Client: The target is a winged helix-turn-helix transcriptional regulator from a Christensenellaceae bacterium.

Target sequence: MTLYPAYEKSMQTCIRVNPEEQTVNIGKNTIDLTQQECLLLLTLAKKPCATVSREELLFIAWDCCYPIKTRTVDVHIARLRKKIGRRLIKTERGKGYSLQAIKLN

Starting nanobody, numbered sequentially: QVQLQESGGGLVQAGGSLRLSCAASGITFDRPYLAWYRQTPGKQRERIAIIAIEEYITYVDSVKGRFTISRDDAKNTMYLQMNSLIPEDTAVYYCNLRQFRGGGPTKFWGRGTQVTVSS

A model of the two together, with the target as the first chain:
């Protein structure tokens, strides 16, 4: 899936998520992701700019039949932000996270 | 009254293949997350594959390249094609349906189907 940052006018900074390789391309750079980071990014990218709850992110990235603390999601989002750029992921206070991107038709 | 029913399990020799089916009925909501889990005695259930809207598919490393999850929306059926089976794949296999809404997640499980891989 190909996306562009919502906060840039230029379409030269392409975001491409590669689930099979567990990588993301930010422009020319290829960044390695853990399985959890890749799943978080994919889930956020399904609905760009829409809020995804911590509960949904936890389910996708951490398969657990019993509760895991939703704070685990926050830790991994912080790691993902350091890898791909802090401006791409917005914290939606009390609700979850969103990917600040647009999908061209 | 969502009901999930697995079928296609059984005994197979190592190196063999099986195809599991999960038939769903009573679905009243759109596009849930669909997953296969397995469980060996004394261990927790493990999610081995998940398929979501727009064909997002992931596998645990132990089954990557050997197992393929798919669905047929017209039949409300999910499949797990299992190739190159090894004795470690012996388990009860469950299908799972989950959807997230503002009020929290809704989840359903099948009854499970036994897969036994003999050496």
């Amino acid at each position: 899936m190909t996306l562009y940052p919502a906060y840039e006018k230029s379409m030269q900074t392409c975001i491409r998520v590669n689930p099979e390789e567990q990588t993301v391309n930010i422009g020319k750079n290829t960044i390695d992701l853990t399985q959890q980071e890749c799943l978080l990014l994919l889930t956020l990218a399904k609905k760009p700019c829409a809020t995804v709850s911590r509960e949904e992110l936890l389910f996708i990235a951490w398969d657990c039949c019993y509760p895991i603390k939703t704070r685990t999601v926050d830790v991994h989002i912080a790691r993902l932000r350091k890898k791909i750029g802090r401006r791409l992921i917005k914290t939606e206070r009390g609700k979850g996270y969103s990917l600040q991107a647009i999908k061209l038709n | 009254q969502v009901q999930l029913q697995e079928s296609g399990g059984g005994l197979v020799q190592a190196g063999g293949s099986l195809r599991l089916s999960c038939a769903a009925s009573g679905i009243t909501f759109d596009r849930p997350y669909l997953a296969w889990y397995r469980q060996t005695p004394g261990k927790q259930r493990e999610r081995i594959a998940i398929i979501a809207i727009e064909e997002y598919i992931t596998y645990v490393d132990s089954v990557k390249g050997r197992f393929t999850i798919s669905r047929d929306d017209a039949k409300n059926t999910m499949y797990l094609q299992m190739n190159s089976l090894i004795p470690e794949d012996t388990a009860v296999y469950y299908c799972n349906l989950r959807q997230f809404r503002g009020g929290g997640p809704t989840k359903f499980w099948g009854r499970g189907t036994q897969v036994t891989v003999s050496s």

Consultant: Every structure and binding outcome here is a computed prediction, not a measurement.

Client: The binder's Pro105, in CDR3, grazes target Glu55. Will P105L let the binder engage the target more strongly?

Consultant: No, far less strongly, by prediction. No reliable pose emerges. With so little direct contact, proline probably matters for the loop's shape.

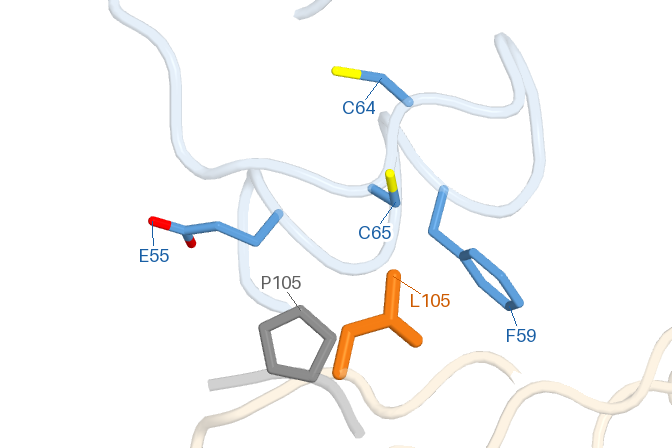
P105L near target Glu55 and Phe59, with the old side chain gray, the new one orange and target residues blue. Here and below, any dashes link polar atoms that lie close in one sampled model; the discussion ignores those that don't recur across predictions.

Client: In CDR1, Tyr33 hydrogen-bonds to target Glu56 and packs against it, Phe59 and Ile60. In which direction does Y33K push binding?

Consultant: Downward in the prediction, and the pose becomes uncertain. Lysine could pair with glutamate, but likely cannot replace a ring against the hydrophobic residues.

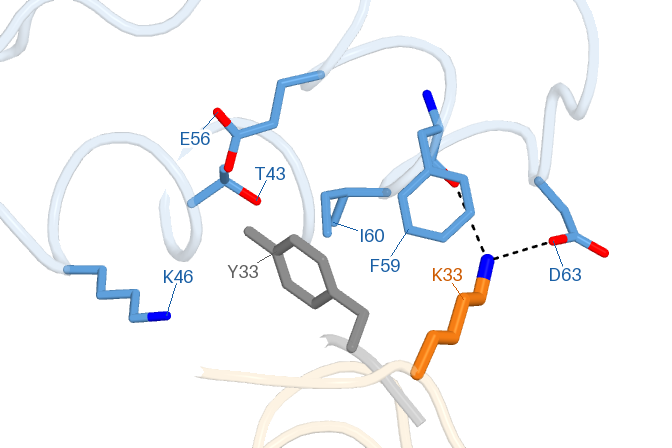
Y33K beside target Glu56, Phe59 and Ile60.

Client: Tyr56 rests on target Leu42 and Lys46, Tyr59 brushes Gln35, and Arg98 lies against Phe59. Is the Y56E+Y59Q+R98W variant worse at binding than the running best?

Consultant: No, they're predicted to be comparable, so we keep the starting design. The binder's Glu56 and Gln59 make no lasting contact, while Trp98 touches target Phe59 and Cys65. Gains and losses may cancel.

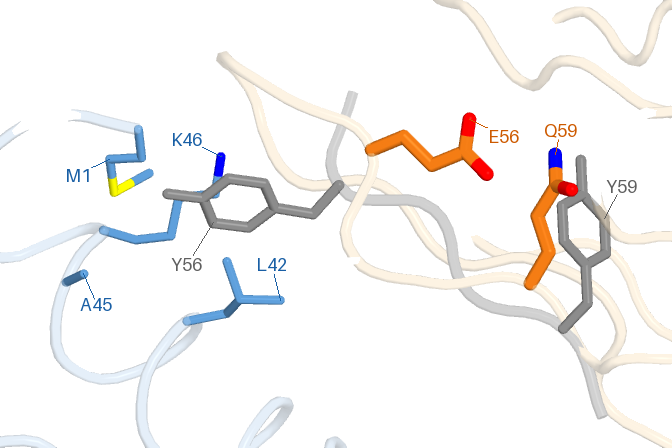
Y56E+Y59Q near target Leu42 and Lys46.

Client: CDR3's Phe100 packs against target Glu55, Glu56 and Phe59. Will F100M strengthen binding?

Consultant: No, predicted binding weakens, with no dependable pose. Flexible methionine may fill this spot less well than a flat ring.

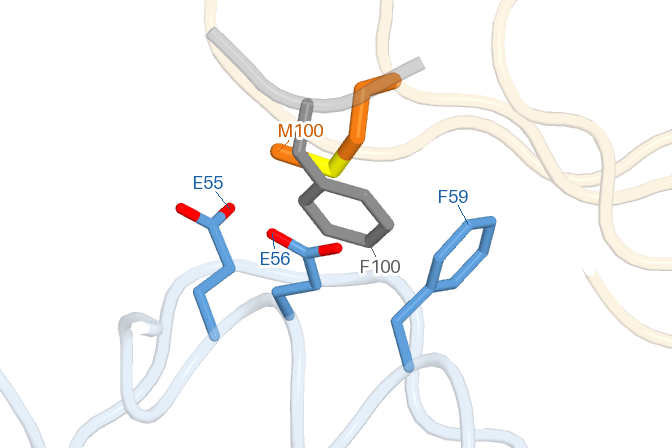
F100M beside target Glu55, Glu56 and Phe59.

Client: Ala52, in CDR2, only skims target Lys46. Which way does A52I push binding?

Consultant: Sharply upward in the prediction, making this the running best. Ile52 packs against target Ile60, and its backbone hydrogen-bonds to Lys46. The binder's Tyr33 and Ile53 also meet Lys46, and Arg98 forms a salt bridge with Glu55. The larger hydrophobic side chain probably fills a gap and settles its neighbors.

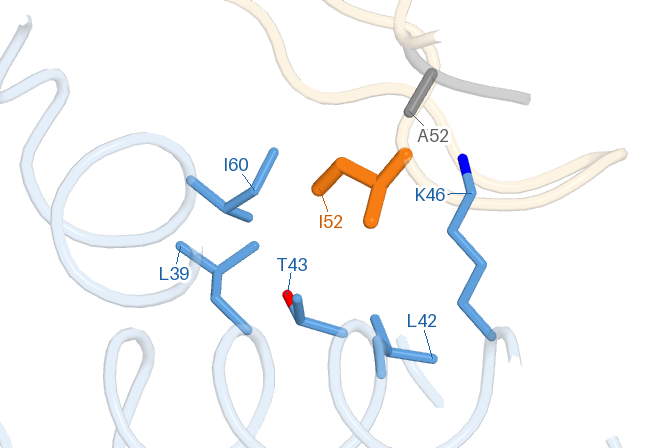
A52I among target Leu42, Lys46 and Ile60.

Client: Tyr56 now sits on target Pro19 and Leu42. Is the Y56G variant worse than the running best?

Consultant: Yes, predicted to be far worse, with no convincing pose. Glycine leaves that hydrophobic patch uncovered and may loosen CDR2.

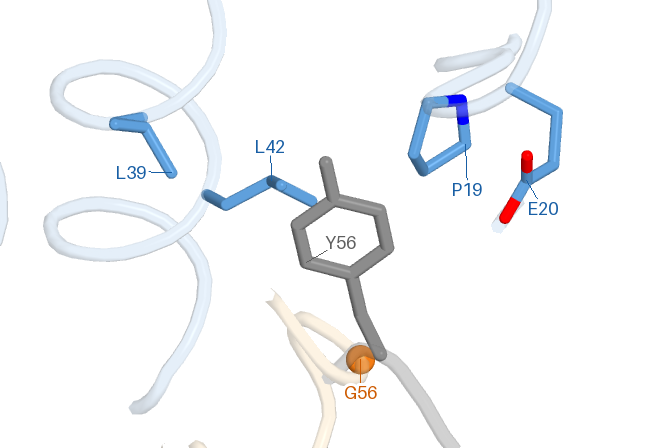
Y56G laid onto the earlier design's pose, near target Pro19 and Leu42.

Client: Asp30 has no stable contact, Tyr56 covers target Pro19 and Leu42, and Pro105 touches Glu55. Will D30N+Y56F+P105W make the binder engage more strongly?

Consultant: No, much less strongly, as modelled. Asn30 stays free, Phe56 adds target Met1, and Trp105 spreads over Glu55, Glu56 and Phe59. But Arg98 loses its salt bridge, and Phe100 leaves target Glu56 and Phe59. Tryptophan may crowd CDR3, though no single mutation can be blamed.

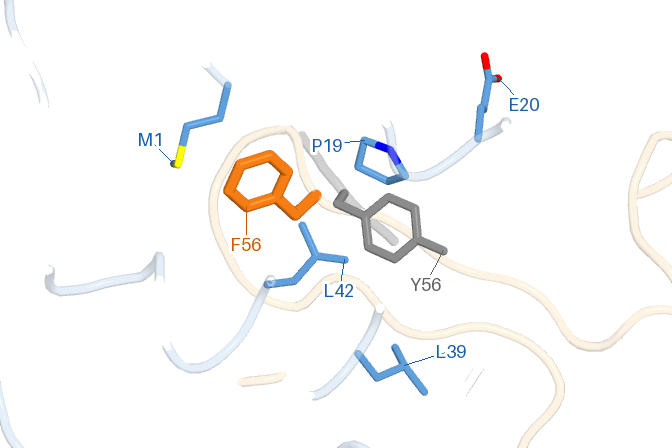
Y56F near target Met1, Pro19 and Leu42.

Client: In which direction does F100S, replacing the ring against target Glu55, Glu56 and Phe59, push binding?

Consultant: Downward, by prediction. Ser100 makes no steady contact, and the binder's Tyr33 and Ile50 lose target Phe59, despite a new backbone hydrogen bond from Pro32 to Lys46. Serine seems too small to span the site.

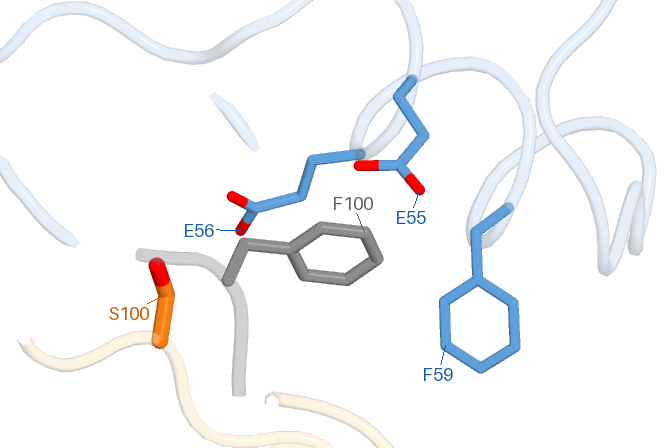
F100S with target Glu55, Glu56 and Phe59.

Client: Arg98 pairs with target Glu55, packs against Phe59 and hydrogen-bonds to the Cys65 backbone. Phe100 holds its usual site, and Gly103 has no steady partner. Is R98V+F100R+G103S worse than the running best?

Consultant: No, it's predicted to be better, and all three carry forward. Val98 keeps target Phe59, and Ser103 stays free. Arg100 forms a salt bridge with Glu56, touches Val52 and hydrogen-bonds to the Thr43 backbone, all on the target. The binder's Arg47 loses a salt bridge to Asp63. Arginine plausibly suits the acidic surface, but the credit is shared.

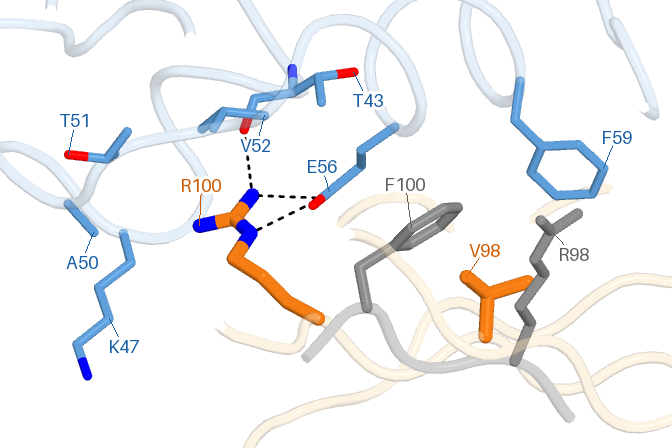
F100R+R98V near target Thr43, Val52, Glu56 and Phe59.

Client: Pro105 now packs against target Glu55 and Glu56. Will P105R tighten binding?

Consultant: No, it's expected to be far weaker. Arg105 merely grazes those glutamates and Phe59. Opposite charge apparently cannot make up for proline's shape.

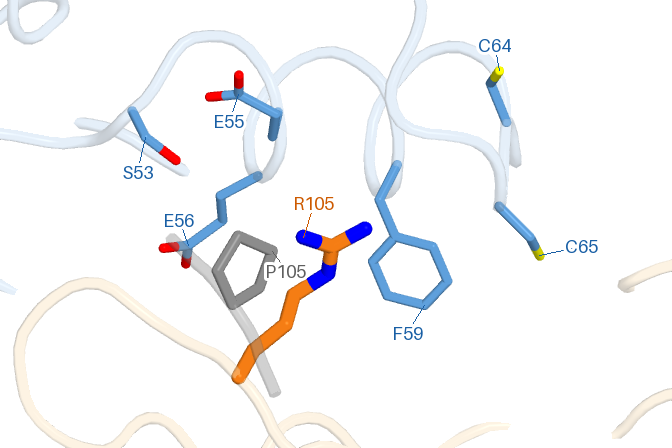
P105R near target Glu55, Glu56 and Phe59.

Client: Thr58, in CDR2, lightly touches target Leu39. Where does T58H push binding?

Consultant: Upward in the prediction, giving a new running best. His58 packs against target Gln35 and Leu39, while the binder's Tyr56 gains Glu20 and Arg47 gains a backbone hydrogen bond with Asp63. The ring probably reaches surface that threonine could not.

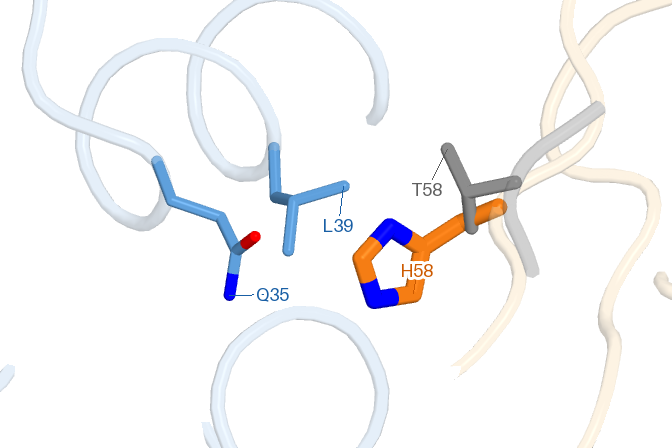
T58H beside target Gln35 and Leu39.

Client: With His58 in place, Pro105 still lies against target Glu55 and Glu56. Is P105R worse than this running best?

Consultant: Yes, far worse in the model. Arg105 keeps only target Glu56, while in CDR2 Ile53 loses Leu42 and Tyr56 loses Glu20. Those distant losses suggest the whole binder shifts.

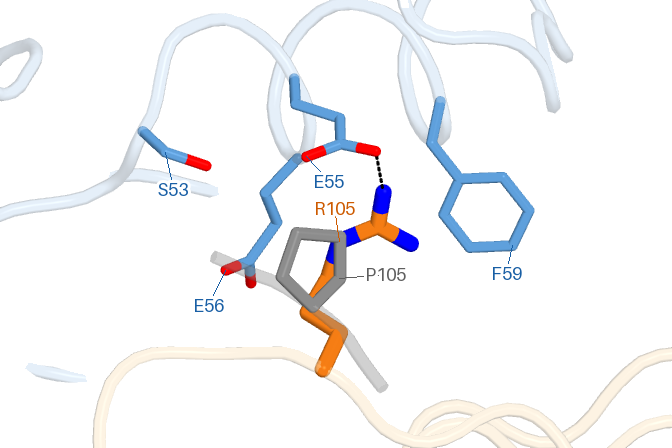
P105R with target Ser53, Glu55, Glu56 and Phe59.

Client: Arg31 and Ile52 both make backbone hydrogen bonds with target Lys46, Ile52 packs against Leu42 and Ile60, and Arg100 pairs with Glu56. Will R31G+I52V+R100F let the binder engage more strongly?

Consultant: Yes, more strongly, by prediction, so it becomes the running best. Gly31 has no steady contact, and Val52 keeps target Ile60. Phe100 returns to Glu55, Glu56 and Phe59, and the binder's Tyr33 and Ile50 regain Phe59, although Lys107 loses it and Pro105 loses Glu56. Rebuilding this cluster may outweigh the lost polar bonds, but no mutation is isolated.

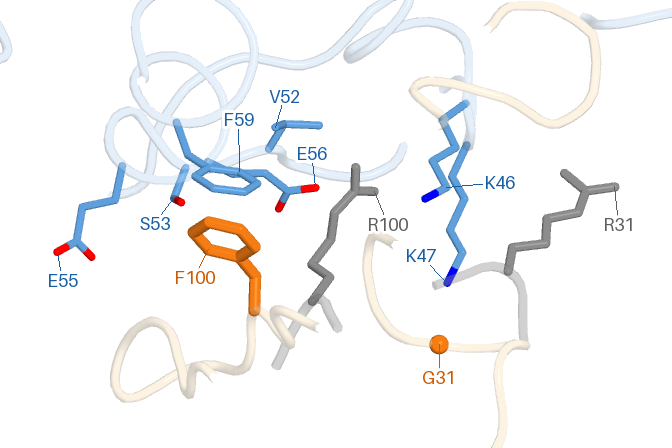
R100F+R31G near target Lys46, Glu55, Glu56 and Phe59.

Client: With Phe100 back on target Glu55, Glu56 and Phe59, in which direction does F100W push binding?

Consultant: Steeply downward, as computed. Trp100 touches the same residues, so the contacts don't explain it. The larger ring may fit awkwardly.

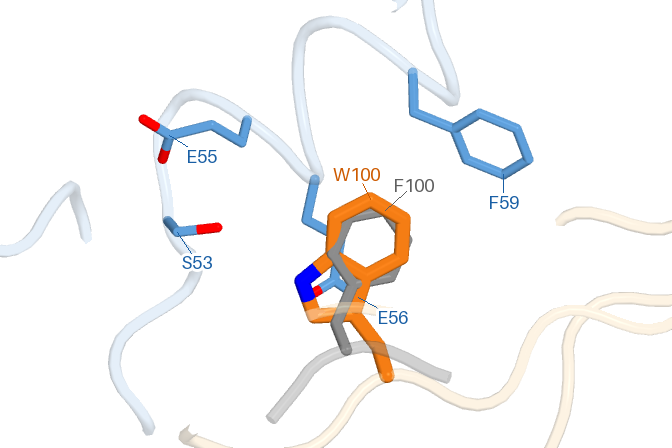
F100W beside target Glu55, Glu56 and Phe59.

Client: His58 rests on target Gln35 and Leu39, Phe100 is unchanged, and Gly104 brushes Glu55. Is H58N+F100W+G104L worse than the running best?

Consultant: Yes, predicted to be worse. Asn58 keeps only target Leu39, Trp100 retains the same partners, and Leu104 finds none. The binder's Gly102 and Ser103 gain Ser53 and Glu55 respectively, but Tyr56 loses Glu20. Tryptophan probably contributes, given its result alone.

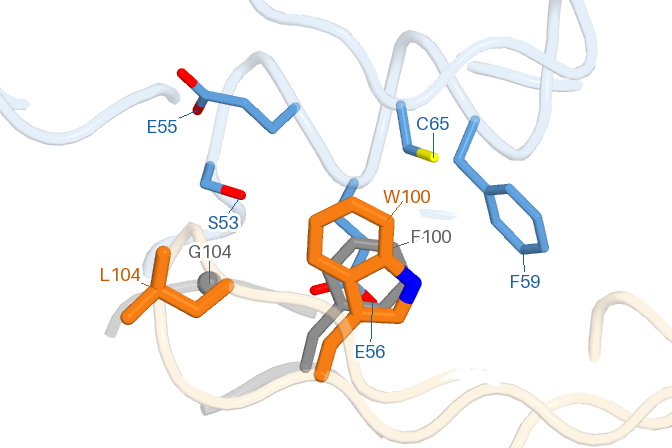
F100W+G104L near target Ser53, Glu55, Glu56 and Phe59.

Client: Tyr56 packs against target Pro19, Glu20 and Leu42. Will Y56W strengthen binding?

Consultant: No, modelled binding weakens. Trp56 keeps target Pro19 and Leu42 and reaches Met1 and Val17, but drops Glu20. Tyrosine's size and polar tip may suit this partly acidic patch better.

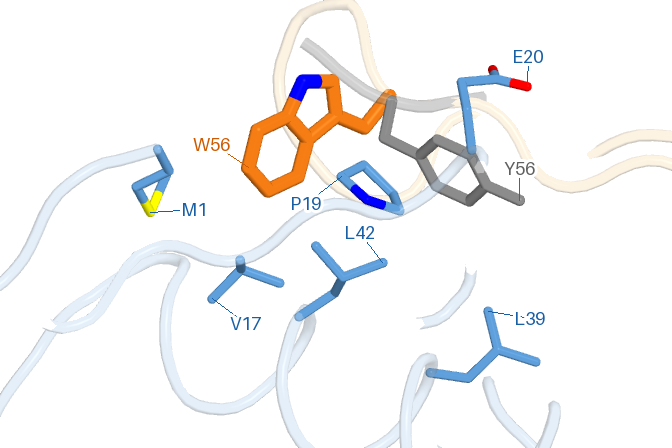
Y56W among target Met1, Val17, Pro19, Glu20 and Leu42.

Client: Ile53 touches target Met1 and Lys46, Tyr56 covers Pro19, Glu20 and Leu42, and Val98 meets Phe59. Which way does I53P+Y56F+V98I push binding?

Consultant: Downward, by prediction. Phe56 and Ile98 keep those contacts, but Pro53 loses target Met1. The binder's Val52 leaves Ile60, and Tyr33 loses Phe59 while gaining a hydrogen bond to Lys46. Proline may distort CDR2, though the mutations cannot be separated.

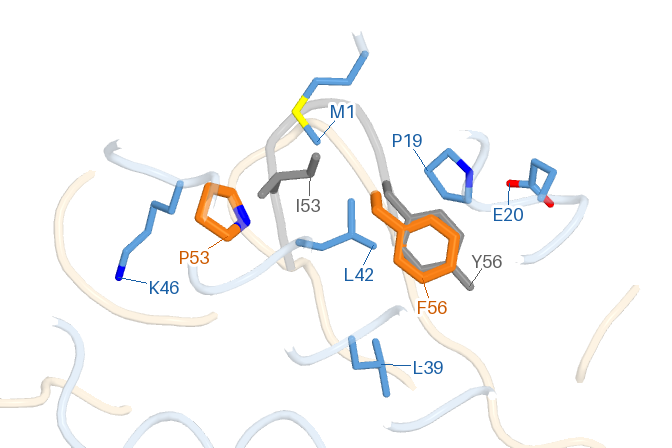
Y56F+I53P near target Met1, Pro19, Leu42 and Lys46.

Client: Which design is best overall?

Consultant: The one carrying R31G+A52V+T58H+R98V+G103S, which has a confident modelled interface and is predicted to bind far better than the start.

Final sequence: QVQLQESGGGLVQAGGSLRLSCAASGITFDGPYLAWYRQTPGKQRERIAIIVIEEYIHYVDSVKGRFTISRDDAKNTMYLQMNSLIPEDTAVYYCNLVQFRGSGPTKFWGRGTQVTVSS

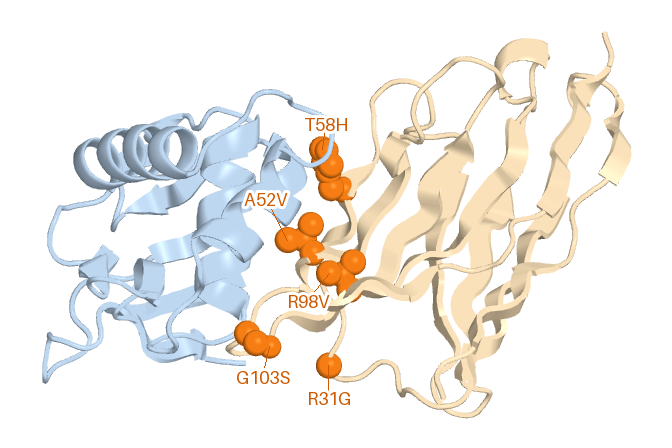
The final complex, with the target pale blue, the binder pale orange and side chains that differ from the start as orange spheres.

Client: What does this target want from a binder?

Consultant: The predictions favor hydrophobic cover over target Phe59 and Ile60, supplied by the binder's Tyr33, Ile50, Val98, Phe100 and a branched residue, isoleucine or valine, at 52. Polar bonds border that core: Tyr33 to target Glu56, framework Tyr37 to Asp63, and framework Arg47 to the Phe59 and Ile60 backbone. In CDR2, they favor Ile53 against target Met1 and Lys46, tyrosine at 56 over Pro19, Glu20 and Leu42, and histidine at 58 against Gln35 and Leu39.

At binder position 100, they prefer phenylalanine to methionine, serine or tryptophan, while arginine works in one combination. They argue against lysine at 33, glycine or tryptophan at 56, and replacing Pro105. Extra bulk or a matching charge does not by itself improve predicted binding.